# Minibinder variants at a site on a bacterial abasic site processing protein

A phenylalanine on a β-strand marks this site on the bacterial abasic site processing protein. Several arginines, a histidine and a glutamate-bearing loop lie around it, and the starting binder is a helical protein of 64 residues. All structures and outcomes below come from a predictive model, and real binding may differ.

Target sequence: MCGRFMLTAPPEDVAREFEVEVPPSYRPRTNIRPTEEVLVIRRQSGAPNRTAALLRWGLIPHWAKDPAIAAKLINARAETAAEKPSFRDSFRRRRCLLPATGFYEWQDTGGRRKQPYLIRRHDGRLFALAGLWDRWFDPEGTRVETCTILTTEPNDVVRPIHNRMPVIIAPQHYDLWLDPSASHAEKLQALLAPFAESELLAEAIDEVR

Starting binder: MTEREYFVAAARRFLTYKLKRGGEVTLERFERLVRKAIEIMPELREFFDSYEEILEFFRREFGL

In silico complex, binder last:
């Protein structure tokens, strides 16, 4: 499970990387948890440009009767997301990017406490996690927009730590991944392979701050 | 379910809920609620040619 990340980039770096205006309410954070609002980059149907928005982490499928399902849907496995009822419509039509400067994984050492690691780029620059988003309406018409992070097999940096890692999308693929009209299932799936281990460093830490 | 069907169903639920909780159902009140539904669900404009078409669609469904 990939359940914690950081985004410490200043707004101007996010805006430059993704070619978007960043919401005024955006704040850099070292410890982003499920249920919190997170920054996403998306391109909505019929729109020519990307936008940034704050969405709640933990997907509520549009068909859900009970929004509590969101607690179970903070990740989607890249290998099956295109087919799973909770994710397949979002995979087809509502892909997004989650800017990050690092993510955390906990290594099971057999002891009482798991060992946390911070994984980030060796140059400290921001990168993009692949996500899916959905919108859900309650009976009163309240619109709730939520997201999930795609996971994949670990690369050689993450493998000693955890058996999953978040999918990271390289900048040259942002447009294809964000295109709401893209129907290239094989091309989309090819983007979800584990990120190159040569680009990442893992550091054992005492605790997530 | 198509995206059109989804948003129409969401708008129908909103209108049904509001009409049950209000007083007299007048055409003027119904039109205000349809405008509110479009504010909440702007995607409705993608599936109809105009506001008038949306209004007529829901008037017919609600017998108004």
């Amino acid at each position: 499970m990939c359940g914690r990340f950081m985004l410490t980039a200043p707004p101007e770096d996010v805006a430059r990387e993704f070619e978007v205006e960043v919401p005024p309410s955006y704040r850099p954070r070292t410890n982003i948890r499920p249920t919190e609002e997170v920054l996403v980059i998306r391109r909505q149907s019929g729109a020519p440009n990307r936008t940034a928005a704050l969405l709640r982490w933990g997907l509520i499928p549009h068909w859900a009767k009970d929004p509590a399902i969101a607690a179970k849907l903070i990740n989607a496995r890249a290998e099956t997301a295109a087919e799973k009822p909770s994710f397949r419509d979002s995979f087809r039509r509502r892909r997004c990017l989650l800017p990050a400067t690092g993510f955390y994984e906990w290594q099971d050492t057999g002891g009482r406490r798991k060992q946390p690691y911070l994984i980030r780029r060796h140059d400290g620059r921001l990168f993009a996690l692949a996500g899916l988003w959905d919108r859900w309406f309650d009976p009163e018409g309240t619109r709730v927009e939520t997201c999930t992070i795609l996971t994949t097999e670990p690369n050689d940096v993450v493998r000693p730590i955890h058996n999953r890692m978040p999918v990271i999308i390289a900048p040259q693929h942002y447009d294809l991944w964000l295109d709401p009209s893209a129907s290239h299932a094989e091309k989309l799936q090819a983007l979800l392979a584990p990120f190159a281990e040569s680009e990442l460093l893992a550091e054992a830490i005492d605790e997530v701050r | 379910m198509t995206e059109r069907e989804y948003f129409v169903a969401a708008a129908r639920r909103f209108l049904t809920y509001k009409l049950k909780r209000g007083g007299e159902v007048t055409l003027e009140r119904f039109e205000r609620l349809v405008r509110k539904a479009i504010e909440i669900m702007p995607e409705l404009r993608e599936f109809f040619d105009s506001y008038e078409e949306i209004l007529e669609f829901f008037r017919r469904e609600f017998g108004l």

Every mutation is made in the binder, and each variant is built on and compared with the current lead. Residues cited with numbers of 45 and above belong to the target, and the rest to the binder.

## The F137 strand and E140 loop

Y17→N replaces a tyrosine in binder helix 1 that rests against target E140 and hydrogen-bonds to it. The variant underperforms the starting design in silico. The model cannot place it reliably, so the cause is uncertain.

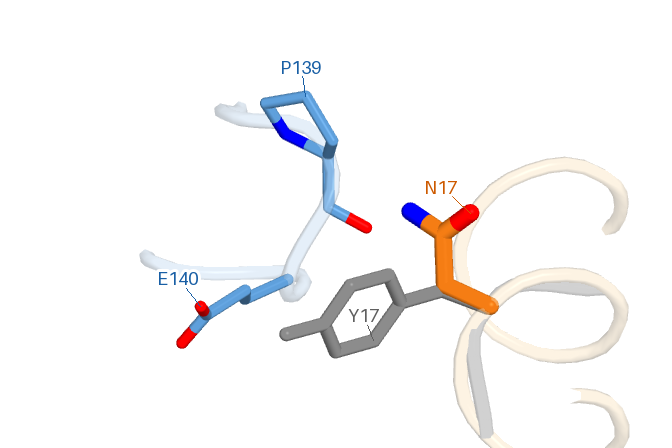
Y17→N is overlaid on the earlier pose near P139 and E140, with the old side chain gray, the new one orange and target residues blue. Each close-up shows one of several predicted models, with close polar atoms joined by dashes; the description keeps to bonds found in a majority of the models.

I40→R changes a helix 2 residue that touches target F137. Predicted affinity rises, and this variant becomes the current lead. The arginine hydrogen-bonds to the backbone of E140 and G141, while its own backbone bonds to R143. A long hydrogen-bond donor probably suits the loop's exposed carbonyls.

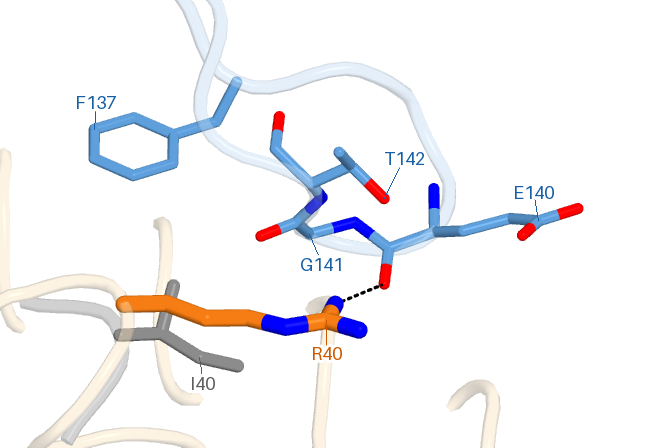
I40→R is shown with target F137, E140, G141 and T142.

A10→K lengthens a helix 1 alanine that sits against target F137. The calculation strongly disfavors it. No dependable pose emerges, possibly because a long, charged side chain cannot fit so close to the ring.

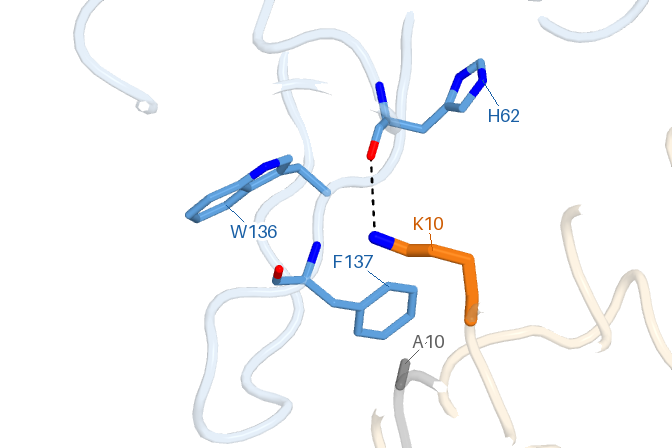
A10→K is shown with target H62, W136 and F137.

F7→E/Y17→G removes a phenylalanine lying against target R135 and F137, along with the tyrosine at E140. Predicted affinity is essentially unchanged, and the lead stays. E7 forms a salt bridge with R135, and G17 makes no lasting contact. The binder shifts, gaining contacts with R93, R94 and D134 while E3 loses its bridge to R135, so gains may offset losses.

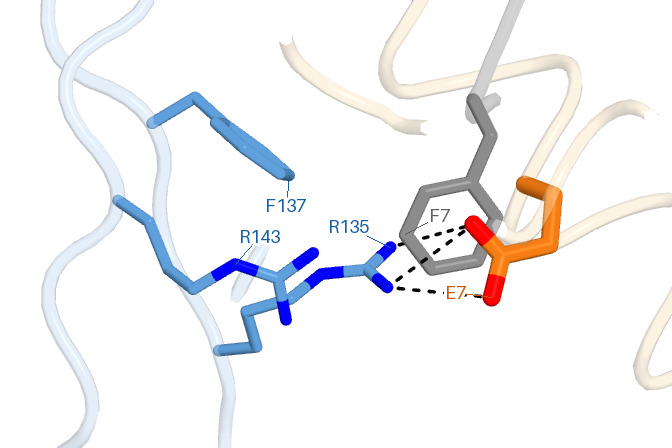
F7→E is shown with target R135, F137 and R143.

A10→T/M41→L alters two residues that touch target F137, one in helix 1 and one in a loop. By the model, this variant is much less likely to bind. Its placement is unreliable. Crowding at position 10 would fit the lysine result, but the leucine could also be responsible.

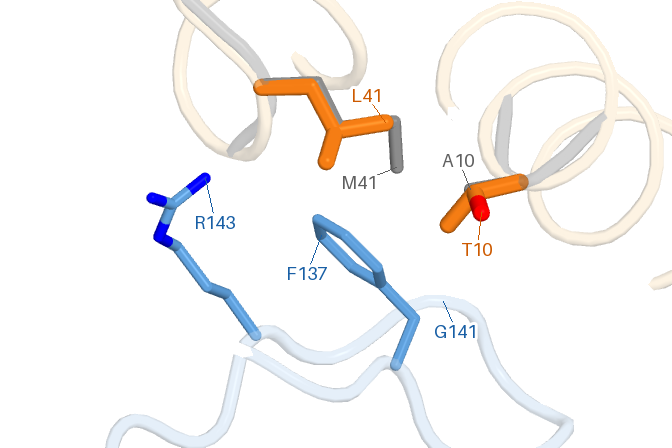
A10→T/M41→L is overlaid on the earlier pose near target F137, G141 and R143.

## The arginine patch

Y6→E/F14→R replaces two aromatic residues in helix 1. Y6 lies against target H62 and F137 and hydrogen-bonds to the backbone of H62 and R135, while F14 touches G141. Predicted affinity rises sharply, and both mutations enter the lead.

E6 forms salt bridges with R93 and R94 and a hydrogen bond with H62, despite the nearby acids D89 and D134. R14 bonds to the E140 backbone. Elsewhere, binder M1 gains contacts with H62, D89 and R93, and Y17 loses its bond to E140. Charge pairing plausibly helps, though neither mutation is tested alone.

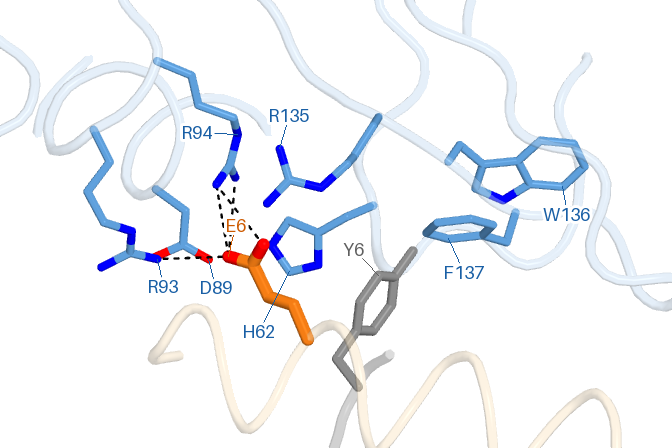
Y6→E is shown among target H62, D89, R93, R94, R135 and F137.

E3→D shortens a helix 1 glutamate that hydrogen-bonds to target S45, leans on R93 and pairs with R135. This variant underperforms in silico. The aspartate bridges to R93, R94 and R135 but lacks the S45 bond and the packing against R93, suggesting that reach matters as well as charge.

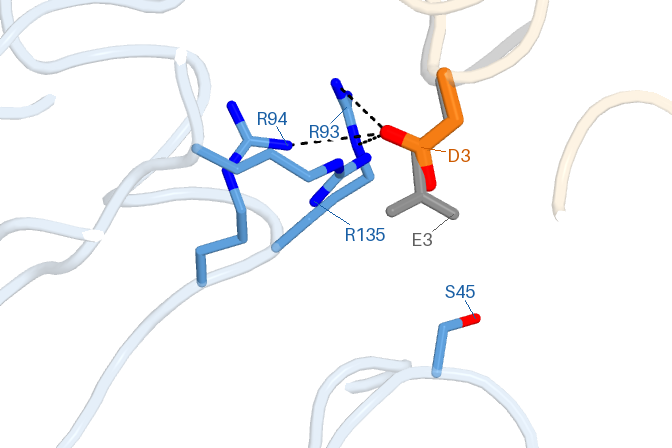
E3→D is shown with target S45, R93, R94 and R135.

E3→D/R21→H repeats that shortening and replaces a helix 1 arginine paired with target E140. The calculation disfavors the combination heavily. No reliable pose is found. Since E3→D alone costs less, losing the R21 salt bridge may add to the penalty.

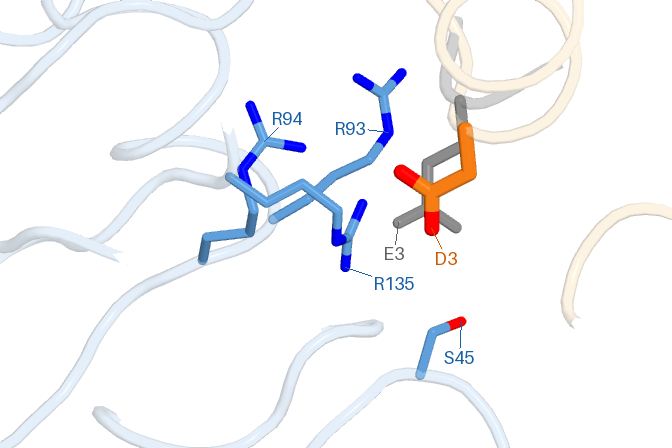
E3→D, from the variant also carrying R21→H, is shown with target S45, R93, R94 and R135.

E6→I replaces the glutamate that engages target H62, R93 and R94. Predicted affinity falls steeply. Isoleucine keeps only the packing against H62, and new bonds from E3 to R94 and Y17 to E140 do not compensate. This supports a need for negative charge at position 6.

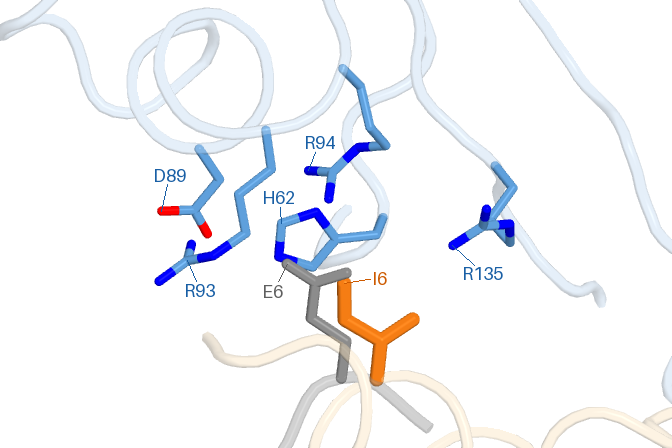
E6→I is shown with target H62, D89, R93, R94 and R135.

## The loop backbone and the middle of helix 1

R40→F replaces the arginine now bonded to the backbone of target E140. The variant underperforms the lead by a wide margin in silico. The ring settles against G141 and T142 but cannot donate a hydrogen bond, and binder M1 loses its contacts with H62 and D89. As with the original isoleucine, nonpolar contact seems a poor substitute for arginine.

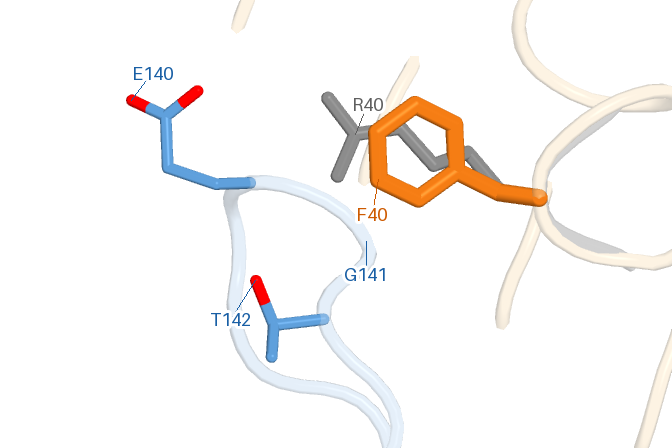
R40→F is shown with target E140, G141 and T142.

R13→P changes a helix 1 arginine that only grazes target H62 and F137. The model rates binding as far less likely. It finds no convincing pose. Proline may distort the helix, and the arginine itself may matter more than its slight contacts suggest.

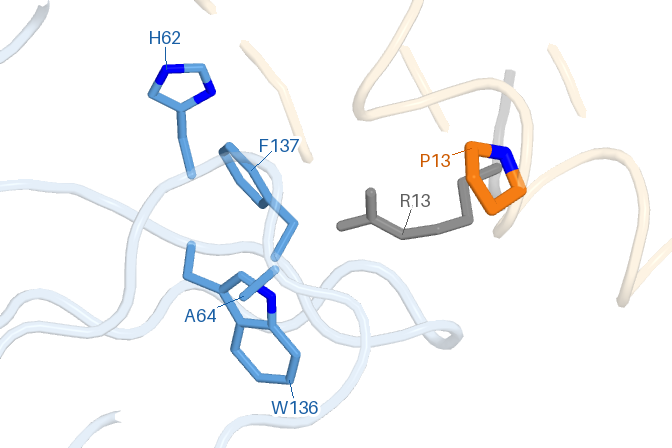
R13→P is overlaid on the earlier pose near target H62, A64, W136 and F137.

R14→H replaces the arginine that touches target E140 and bonds to its backbone. The calculation favors this variant, which becomes the current lead. Histidine hydrogen-bonds to the backbone of P139 and G141 and lies against E140 and G141, while Y17 regains its bond to E140. The compact polar ring appears to fit the loop more closely.

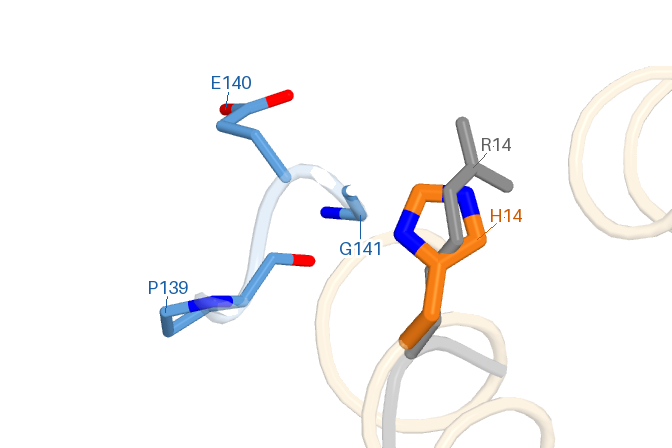
R14→H is shown with target P139, E140 and G141.

Y17→H changes the tyrosine resting on target P139 and E140 and bonded to the latter. Predicted affinity holds level, so the lead keeps tyrosine. Histidine retains the P139 contact and the E140 hydrogen bond, which may explain the tolerance.

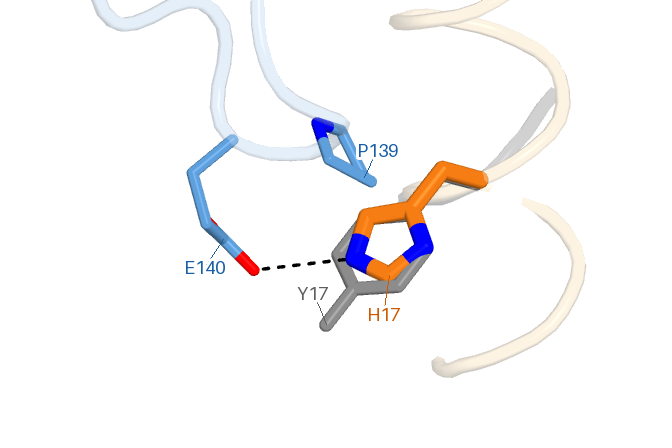
Y17→H is shown with target P139 and E140.

E3→G/R40→Q removes the glutamate contacting target S45, R93 and R135, and the arginine now touching G141 and bonding through its backbone to R143. Predicted affinity drops markedly. The pose is uncertain, and because both positions are sensitive to other substitutions, either mutation could be the cause.

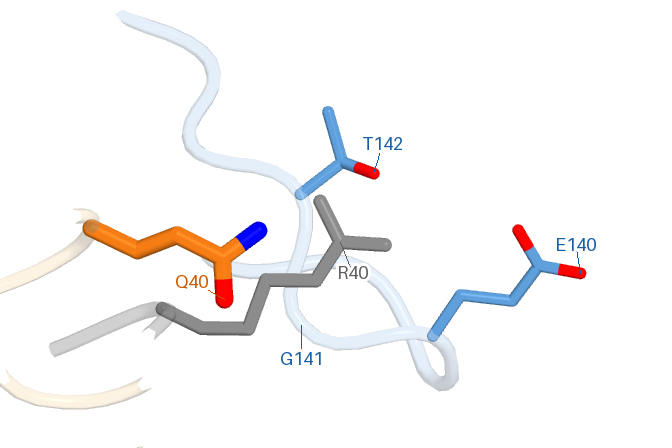
R40→Q is shown with target E140, G141 and T142.

## The H62 region

M1→K/K18→I replaces the N-terminal methionine, which touches target H62 and bonds through its backbone to R93, and a helix 1 lysine paired with E140. The variant performs much worse in silico. Neither new residue holds a steady contact, E3 stops packing against R93, and E6 loses a salt bridge to R135. Repulsion of K1 by the target's arginines and loss of the K18 pairing could each contribute.

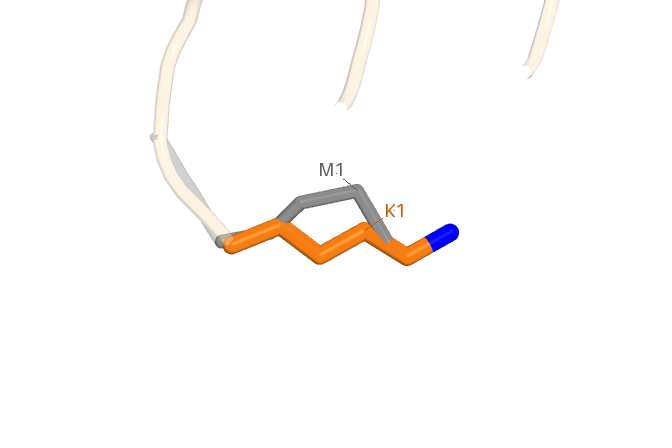
M1→K is shown with the old binder overlaid on the new pose and no target residue near enough to draw.

R13→M replaces the arginine that, in this lead, hydrogen-bonds to the backbone of target H62. By the model, binding becomes much less likely. Methionine makes no persistent contact. Because it suits helices well, the result points to a role for the arginine side chain itself.

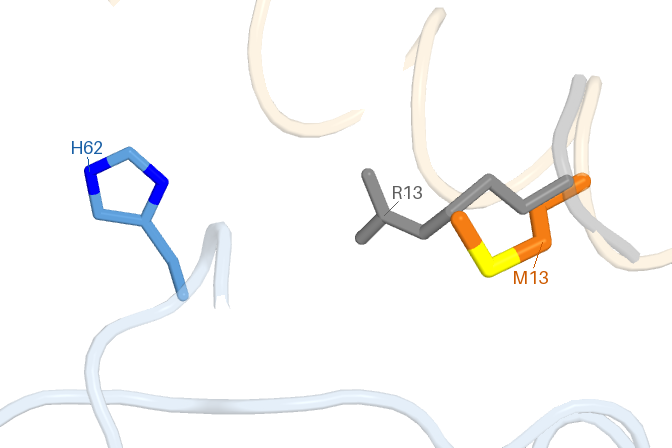
R13→M is shown with target H62.

M1→W enlarges the terminal residue that touches target H62 and bonds through its backbone to R93. The variant outperforms the lead in silico and replaces it. Tryptophan lies against H62, W63 and D89, and its backbone bonds to both D89 and R93. The broad ring probably covers this partly aromatic surface more fully.

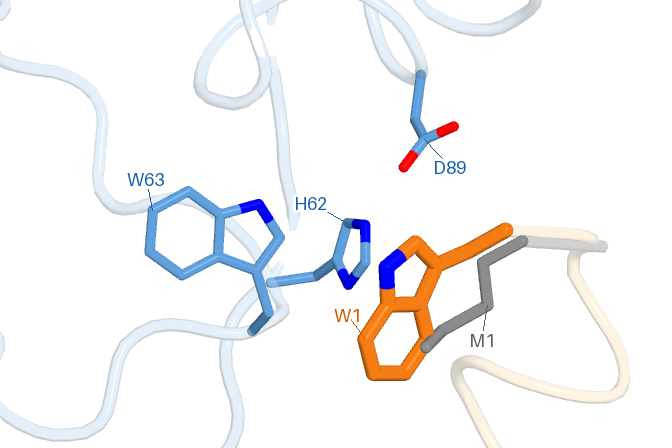
M1→W is shown with target H62, W63 and D89.

## What the target favors

The best design carries M1→W, Y6→E, F14→H (by way of arginine) and I40→R. Its predicted affinity is far above that of the starting binder, and the model is confident in its interface.

Final binder: WTEREEFVAAARRHLTYKLKRGGEVTLERFERLVRKAIERMPELREFFDSYEEILEFFRREFGL

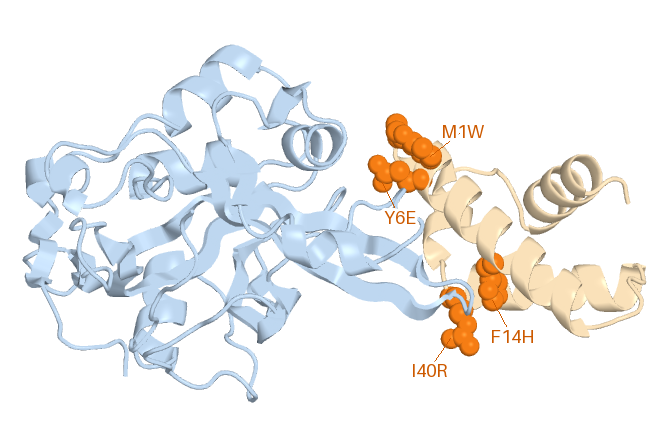
The final complex shows the target in pale blue, the binder in pale orange and side chains that differ from the start as orange spheres.

The predictions favor glutamates at binder positions 3 and 6, facing target R93, R94 and R135, and tryptophan at position 1, against H62 and W63. Target F137 is covered by binder F7, A10 and M41. Position 10 appears to need a small side chain, while F7→E is tolerated in the one paired variant that tests it.

Along the target's P139–G141 loop, the model prefers side chains that hydrogen-bond to the backbone: histidine at 14 and arginine at 40. Tyrosine and histidine serve about equally at 17. Binder K18 pairs with E140 and E43 with R143, though neither is tested alone. Arginine is favored at 13, even though it shows no steady contact in the final model.

The calculations argue against shortening E3, enlarging A10, placing asparagine at 17 or proline at 13, and using nonpolar side chains at 6, 13 or 40.